# Antibody Fv recognition of an ABM domain-containing protein

The target, an ABM domain-containing protein from Alphaproteobacteria: MYFCLSKVEFESKKSMEVLSSYSDTLAKEKGDELGILMRYRVDISENTGIVVFIYENKKDFEKHYNESIKESIDMLKTQGHWIQLNHGDIKSFTVNNNKIKLDFIDQ

The starting Fv, numbered sequentially along each chain (H: heavy, L: light, target residues unprefixed): VH: EVQLQQSGPELVKPGASVKVSCKASGYTFTWYIMYWVKQSHGKSLEWIGYIYPFYGLISYNQKFKGKATLTVDKSSSTAFMHLNSLTSEDSAVYYCARALSPGELAMAYWGQGTSVTVSS VL: DIVLTQSPASLAVSLGQRATISCKASQSPPPGEIVFMNWYQQKPGQPPKLLIYADDERASAIPARFSGSGSGTDFTLNIHPVQEEDAATYYCQQAGPWTATFGGGTKLEIK

Co-folded model of the target and the binder:
Amino acid sequence: MYFCLSKVEFESKKSMEVLSSYSDTLAKEKGDELGILMRYRVDISENTGIVVFIYENKKDFEKHYNESIKESIDMLKTQGHWIQLNHGDIKSFTVNNNKIKLDFIDQ
Amino acid sequence: EVQLQQSGPELVKPGASVKVSCKASGYTFTWYIMYWVKQSHGKSLEWIGYIYPFYGLISYNQKFKGKATLTVDKSSSTAFMHLNSLTSEDSAVYYCARALSPGELAMAYWGQGTSVTVSS
Amino acid sequence: DIVLTQSPASLAVSLGQRATISCKASQSPPPGEIVFMNWYQQKPGQPPKLLIYADDERASAIPARFSGSGSGTDFTLNIHPVQEEDAATYYCQQAGPWTATFGGGTKLEIK
Repeated sequence: MYFCLSKVEFESKKSMEVLSSYSDTLAKEKGDELGILMRYRVDISENTGIVVFIYENKKDFEKHYNESIKESIDMLKTQGHWIQLNHGDIKSFTVNNNKIKLDFIDQ
Repeated sequence: EVQLQQSGPELVKPGASVKVSCKASGYTFTWYIMYWVKQSHGKSLEWIGYIYPFYGLISYNQKFKGKATLTVDKSSSTAFMHLNSLTSEDSAVYYCARALSPGELAMAYWGQGTSVTVSS
Repeated sequence: DIVLTQSPASLAVSLGQRATISCKASQSPPPGEIVFMNWYQQKPGQPPKLLIYADDERASAIPARFSGSGSGTDFTLNIHPVQEEDAATYYCQQAGPWTATFGGGTKLEIK
């Protein structure tokens, strides 16, 4: 599995809330097309947020990066926001069955 | 310079369809929401819907669901609004309008308007 | 759906005086949904022109005599001092990621 972390420092609380609403909706409606297995967003402060993406493999990350993330970085920087992207292979992954229940839908 | 150039006036019969275009220039077309707005003669403004090309997101005012269909052609930087099954109630001036910035949703730039007249 | 009620529907104001236009939303936005009030000026035969966005921010090149205020469901556009070129129809608009509802408009005339 492959990991990507996007940290964004927005110019304002308003722009953070508006742009996050659209990116949350994109992931909900088109996350499968983008190769996203799991996504969550954390508001660190009123103007700073983190988005985490998990992919099946690096190739799926590269597809999402080339089709969407790269242009998103350009858009955010041009509007004066600060953004940092970190990514890499997941070397360890643990799910605690006592606190999280996973249901798999058979096809 | 941001410019929005709309297609010319349409005179159509009831039951027909019309497709209004909005050619954008002077900015990165996909980064900004494009709104569509209706104004009947002597009446208020009504938002129809928008498309956010970068996200591929479309939102409609519930009143216009089934009446209007919004699309874009990214290669020509053109937004389109298709109106179906026209009646006299659809006679209006229609505007395209661009958001101020990606995080600011106010309609800062407007096309010149397209008059659609539905008559028997 | 949100209904924006503007009042008055029309007003006549003497040159140099204050025009006050009210915009009331029928309800607050759902929790977690962000919205802002914008104001537009429209003269006959022209598209609307953005005056105020984000409740109280003046758009580029808009004179300081235009000001927006309010919060929650109650918002106000003030024009002071009113000038002859301010004769127009004014619209409020509640905008958010999923909404862009306009008020019914207020026609301003100069006495």

All structures and binding effects described here are predicted by computation, not measured.

## H:Y52F/L:P97D

With H:Y52F/L:P97D, predicted binding is reduced. H:Phe52 still packs on Tyr22. L:Asp97 keeps the backbone hydrogen bond to Tyr22 but exchanges proline's packing for a hydrogen bond to Ser21, while L:Trp98 loses its own. Placing a carboxylate where a nonpolar ring sat may be costly.

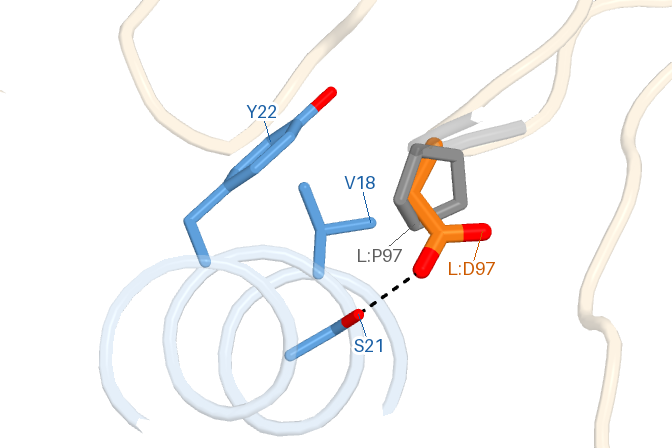
L:P97D beside Val18, Ser21 and Tyr22, with the old side chain gray, the new one orange and target residues blue. Dashes in these pictures mark polar contacts in a single prediction; a bond that most other predictions lack is treated as absent in the text.

## H:I33F/L:I34V

The candidate H:I33F/L:I34V comes out behind in the prediction. Both positions keep their partners, Tyr22 and Glu17 respectively, but H:Tyr55 and H:Leu57 in CDR-H2 slip off Tyr22. The bulkier H:Phe33 may crowd these neighbors.

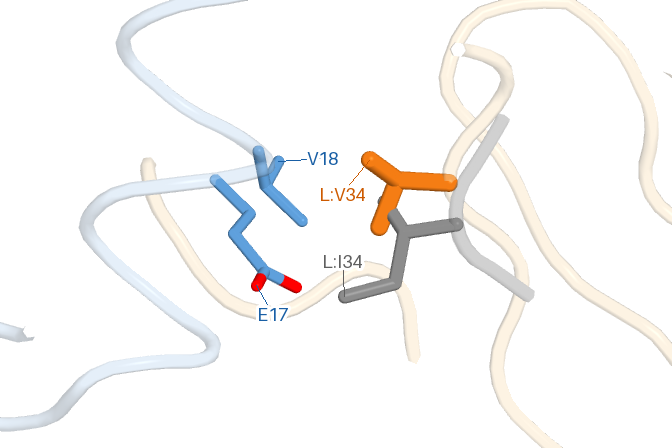
L:I34V near Glu17 and Val18.

## H:T30Y/L:P97L

H:T30Y/L:P97L leaves predicted binding essentially unchanged. H:Tyr30 retains the hydrogen bond to Glu71 and adds packing there, while L:Leu97 extends to Val18. The extra contact brings no net benefit, and the starting design remains the parent sequence.

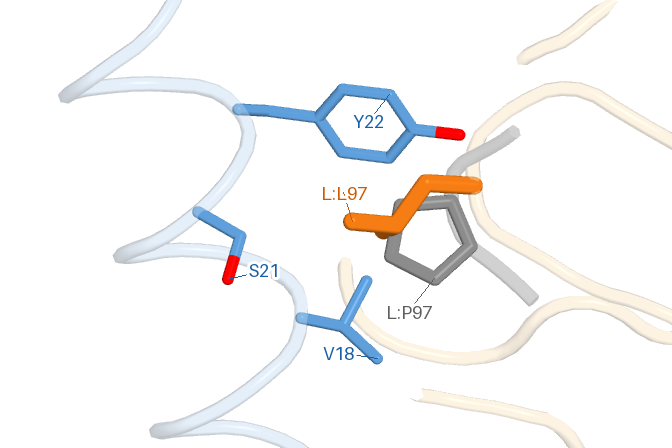
L:P97L with Val18, Ser21 and Tyr22.

## H:W31D/H:Y55F/H:L57F

H:W31D/H:Y55F/H:L57F gives a predicted loss. In CDR-H1, H:Trp31 hydrogen-bonds to Glu71 and covers Glu71, Asp74, Met75 and Thr78, whereas aspartate reaches only Met75. Losing the indole and adding negative charge near acidic residues probably outweighs the phenylalanines' new contacts with Leu19 and Leu26.

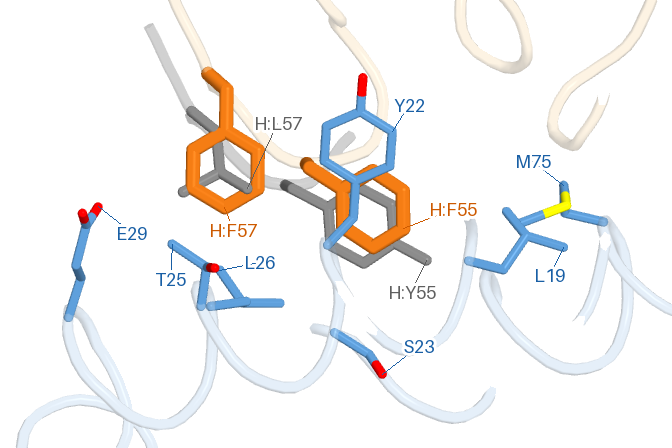
H:Y55F/H:L57F among target residues including Leu19, Tyr22 and Leu26.

## H:L57K/L:G96M/L:P97Q

For H:L57K/L:G96M/L:P97Q, predicted binding stays about level. H:Lys57 trades packing on Tyr22 and Thr25 for a salt bridge to Glu29. L:Gln97 hydrogen-bonds to Ser21 in place of L:Trp98, and L:Met96 finds no lasting partner. The exchanges appear to cancel, and none is kept.

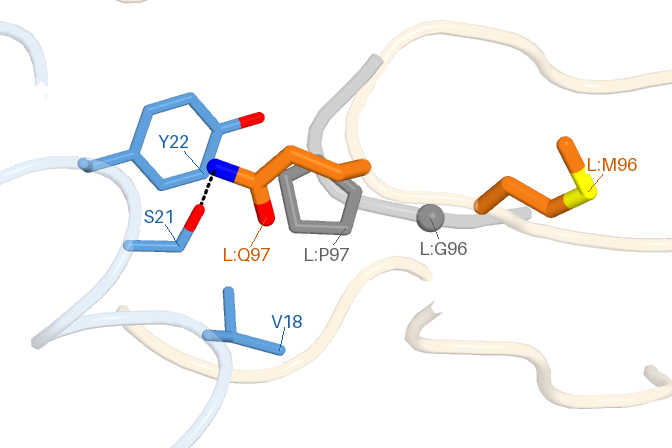
L:G96M/L:P97Q near Val18, Ser21 and Tyr22.

## H:Y32S/H:Y50V/L:W98H

Predicted binding under H:Y32S/H:Y50V/L:W98H is reduced. H:Ser32 loses tyrosine's hydrogen bond to Gln79, and H:Val50 gives up a marginal contact with Tyr22. L:His98 hydrogen-bonds to Thr25 instead of Ser21. Shrinking three aromatic side chains together plausibly leaves a looser fit.

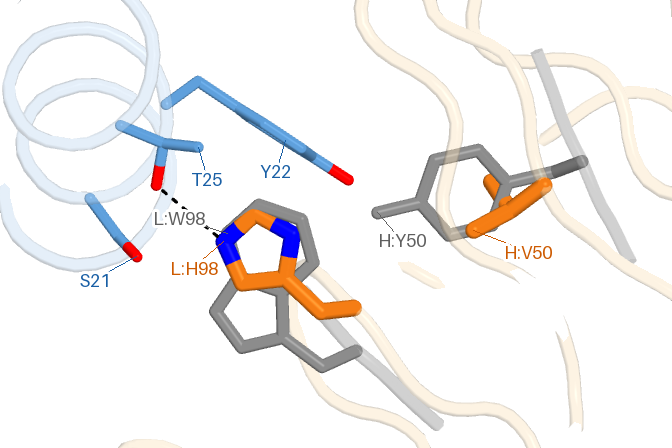
H:Y50V/L:W98H around Ser21, Tyr22 and Thr25.

## H:W31D/H:P102Y/H:G103T

H:W31D/H:P102Y/H:G103T falls behind in the prediction. In CDR-H3, H:Tyr102 leaves Met75 and reaches Glu11, Leu19 and His81, while H:Thr103 packs on Lys14 and Ser15. H:Asp31, however, has no stable contact, and the H:Thr30 hydrogen bond to Glu71 disappears. Removal of the tryptophan is again a likely cost.

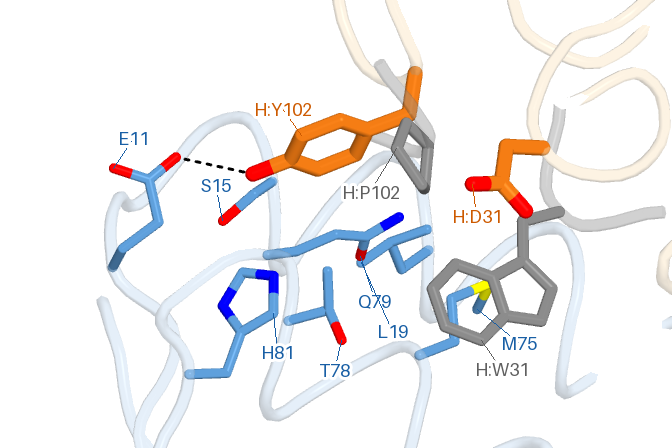
H:W31D/H:P102Y with nearby residues including Glu11, Met75, Gln79 and His81.

## H:F54I/L:I34F/L:F36Y

With H:F54I/L:I34F/L:F36Y, predicted binding is improved. In CDR-L1, the broader L:Phe34 adds Val18 and Ser21 to its Glu17 contact, and L:Tyr36 leaves Val18 but hydrogen-bonds to Glu17. H:Ile54 releases Ser72 while holding Glu71 and Met75. Better coverage of the helix around Glu17 may explain the gain, though no change is tested alone. This candidate becomes the parent sequence.

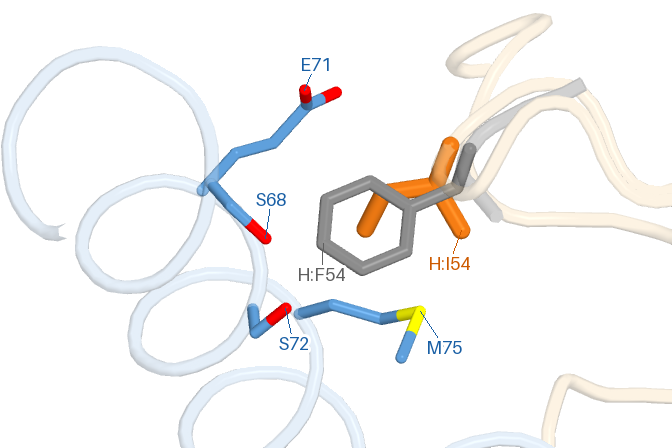
H:F54I facing Ser68, Glu71, Ser72 and Met75.

## H:L57Y/L:A54V

After H:L57Y/L:A54V, predicted binding is much the same. H:Tyr57 keeps Tyr22 and Thr25 but not Leu26, and L:Val54 packs on Lys14 without alanine's backbone hydrogen bond. The larger side chains seem tolerated but add little, so the parent sequence stands.

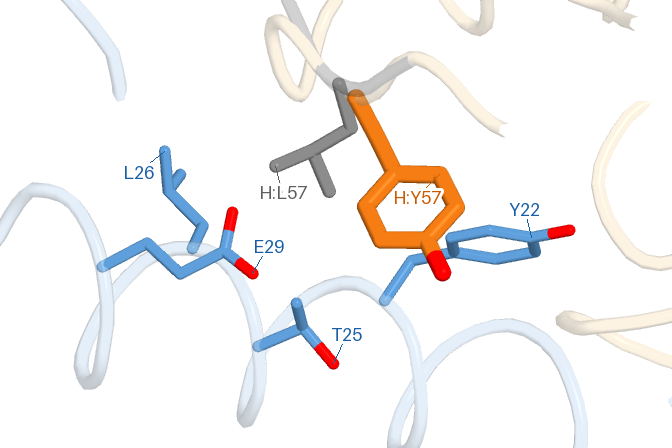
H:L57Y beside Tyr22, Thr25, Leu26 and Glu29.

## H:Y55H/H:L57R/L:P97Q

H:Y55H/H:L57R/L:P97Q produces a large predicted loss. The complex cannot be modelled reliably, so the new contacts are unknown. All three original residues pack on Tyr22, and making them more polar together may undermine that patch. L:P97Q and a positive charge at H:57 appeared earlier in a neutral candidate, which casts some suspicion on H:Y55H.

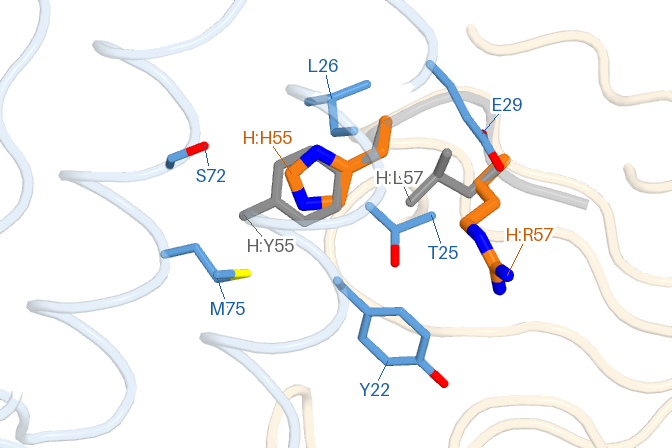
H:Y55H/H:L57R with target residues including Tyr22, Leu26 and Glu29.

## H:G56F/L:Y36R

H:G56F/L:Y36R comes out ahead in the prediction. H:Phe56 replaces glycine's backbone hydrogen bond to Lys30 with packing on Leu26 and Lys30. L:Arg36 turns the hydrogen bond with Glu17 into a salt bridge and also bonds to the Lys14 backbone. Added nonpolar burial and charge pairing may both contribute, and both changes enter the parent sequence.

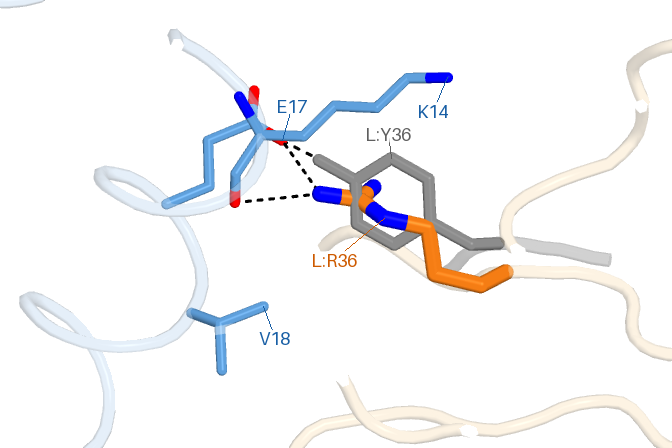
L:Y36R with Lys14, Glu17 and Val18.

## H:Y55F/H:L105P/L:W98F

H:Y55F/H:L105P/L:W98F yields a predicted gain. H:Phe55 keeps tyrosine's contacts with Leu19, Tyr22, Ser23 and Leu26, a largely nonpolar site that may suit a ring without a hydroxyl. L:Phe98 settles on Thr25, which tryptophan only grazed. H:Pro105 holds Val18, and as it and L:Pro97 leave Tyr22, L:Phe34 moves in. H:Trp31 also regains its hydrogen bond to Glu71. The benefit cannot be assigned to one change, and all three are carried forward.

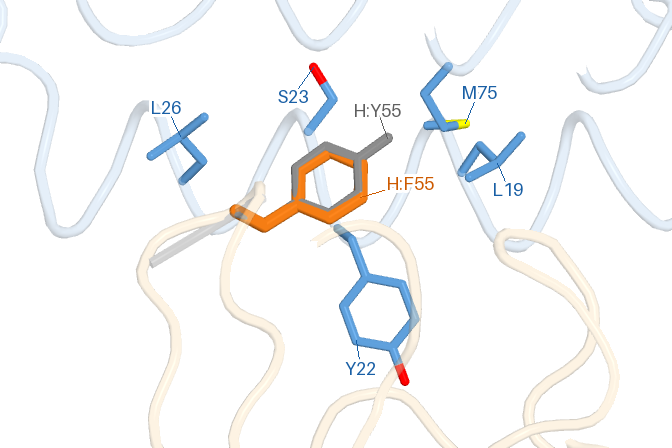
H:Y55F among Leu19, Tyr22, Ser23, Leu26 and Met75.

## H:Y50D/H:L57E/H:P102I

With H:Y50D/H:L57E/H:P102I, predicted binding is sharply reduced. H:Asp50 abandons the packing on Tyr22, H:Glu57 loses Thr25, and L:Phe34 withdraws from Ser21 and Tyr22. H:Ile102 adds Leu19, but two carboxylates near the Tyr22 ring probably cost more in desolvation than that contact returns.

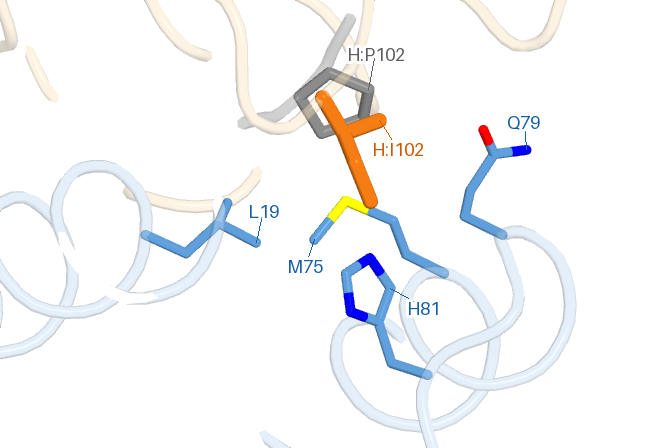
H:P102I near Leu19, Met75, Gln79 and His81.

## H:F55L/H:G103V

The pair H:F55L/H:G103V lands far behind in the prediction. H:Leu55 retains Tyr22 and Leu26 but misses Leu19 and Ser23. H:Val103 presses on Ser15 and Leu19, which glycine only brushed, and H:Trp31 loses Glu71 and Asp74. Valine may wedge the surfaces apart while leucine underfills its site.

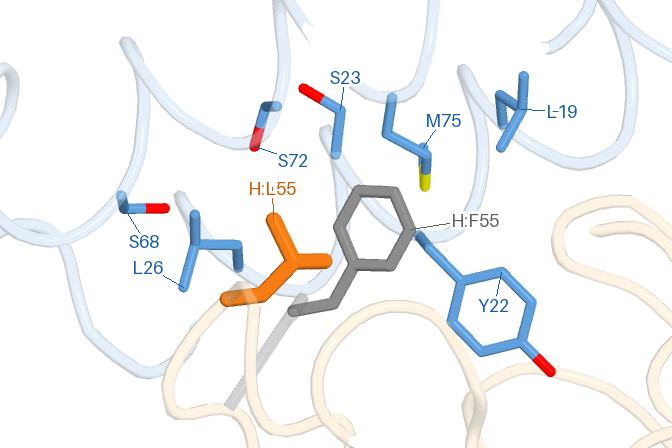
H:F55L with surrounding residues including Leu19, Tyr22, Ser23 and Leu26.

## H:Y52S/H:G103V/L:E57S

H:Y52S/H:G103V/L:E57S brings a large predicted loss. The serines remove H:Tyr52's packing on Tyr22 and L:Glu57's salt bridge to Lys14, with nothing in their place. H:Val103 again meets Ser15 and Leu19, and H:Trp31 again loses its hydrogen bond, consistent with crowding at H:103.

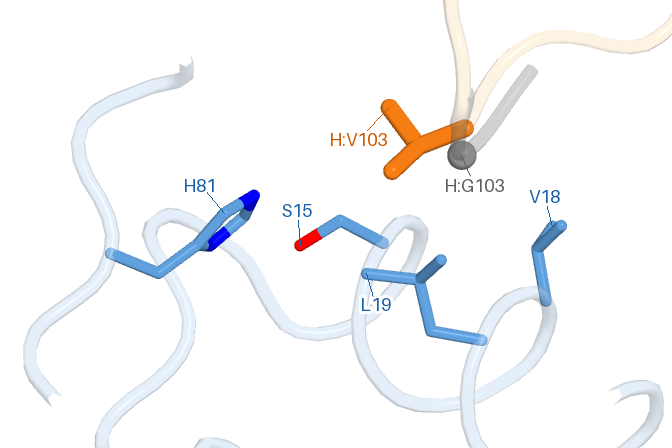
H:G103V beside Ser15, Val18, Leu19 and His81.

## What the target wants from a binder

The best design carries H:F54I/H:Y55F/H:G56F/H:L105P/L:I34F/L:F36R/L:W98F. It comes out far ahead of the start in the prediction, with a confidently modelled interface.

Its sequence: VH: EVQLQQSGPELVKPGASVKVSCKASGYTFTWYIMYWVKQSHGKSLEWIGYIYPIFFLISYNQKFKGKATLTVDKSSSTAFMHLNSLTSEDSAVYYCARALSPGEPAMAYWGQGTSVTVSS VL: DIVLTQSPASLAVSLGQRATISCKASQSPPPGEFVRMNWYQQKPGQPPKLLIYADDERASAIPARFSGSGSGTDFTLNIHPVQEEDAATYYCQQAGPFTATFGGGTKLEIK

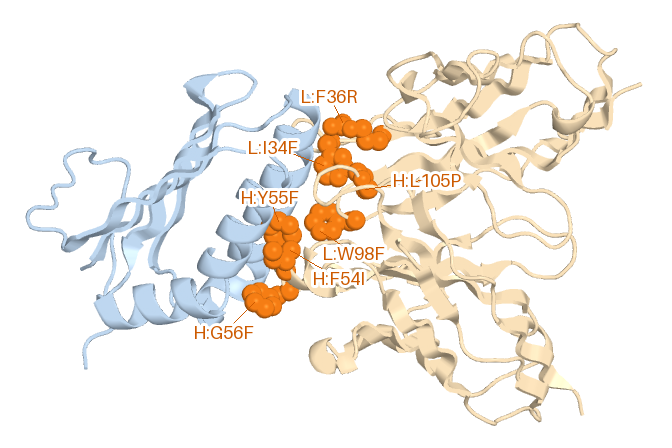
The final complex, with the target pale blue, the binder pale orange and side chains that differ from the start as orange spheres.

The predictions favor an aromatic and aliphatic enclosure around Tyr22, built from H:Ile33, H:Tyr50, H:Tyr52, H:Phe55, H:Leu57 and L:Phe34. Phenylalanines at H:55, H:56 and L:98 spread this cover to Leu19, Leu26, Lys30 and Thr25. On the helical stretch from Glu71 to Gln79, they favor the broad indole of H:Trp31, supported by a hydrogen bond from H:Thr30 and compact nonpolar residues at H:54 and H:102. At the charged edge, they favor complementary pairs: L:Arg36 with Glu17, and L:Glu57 with Lys14.

The changes to avoid, judging from predictions made on combined changes, are acidic residues at H:31 or around Tyr22, loss of the six-membered ring at H:52 or H:55, and branched side chains in place of H:Gly103. Additional contacts alone do not guarantee a predicted gain, especially when they come at the expense of the Tyr22 or Glu71 sites.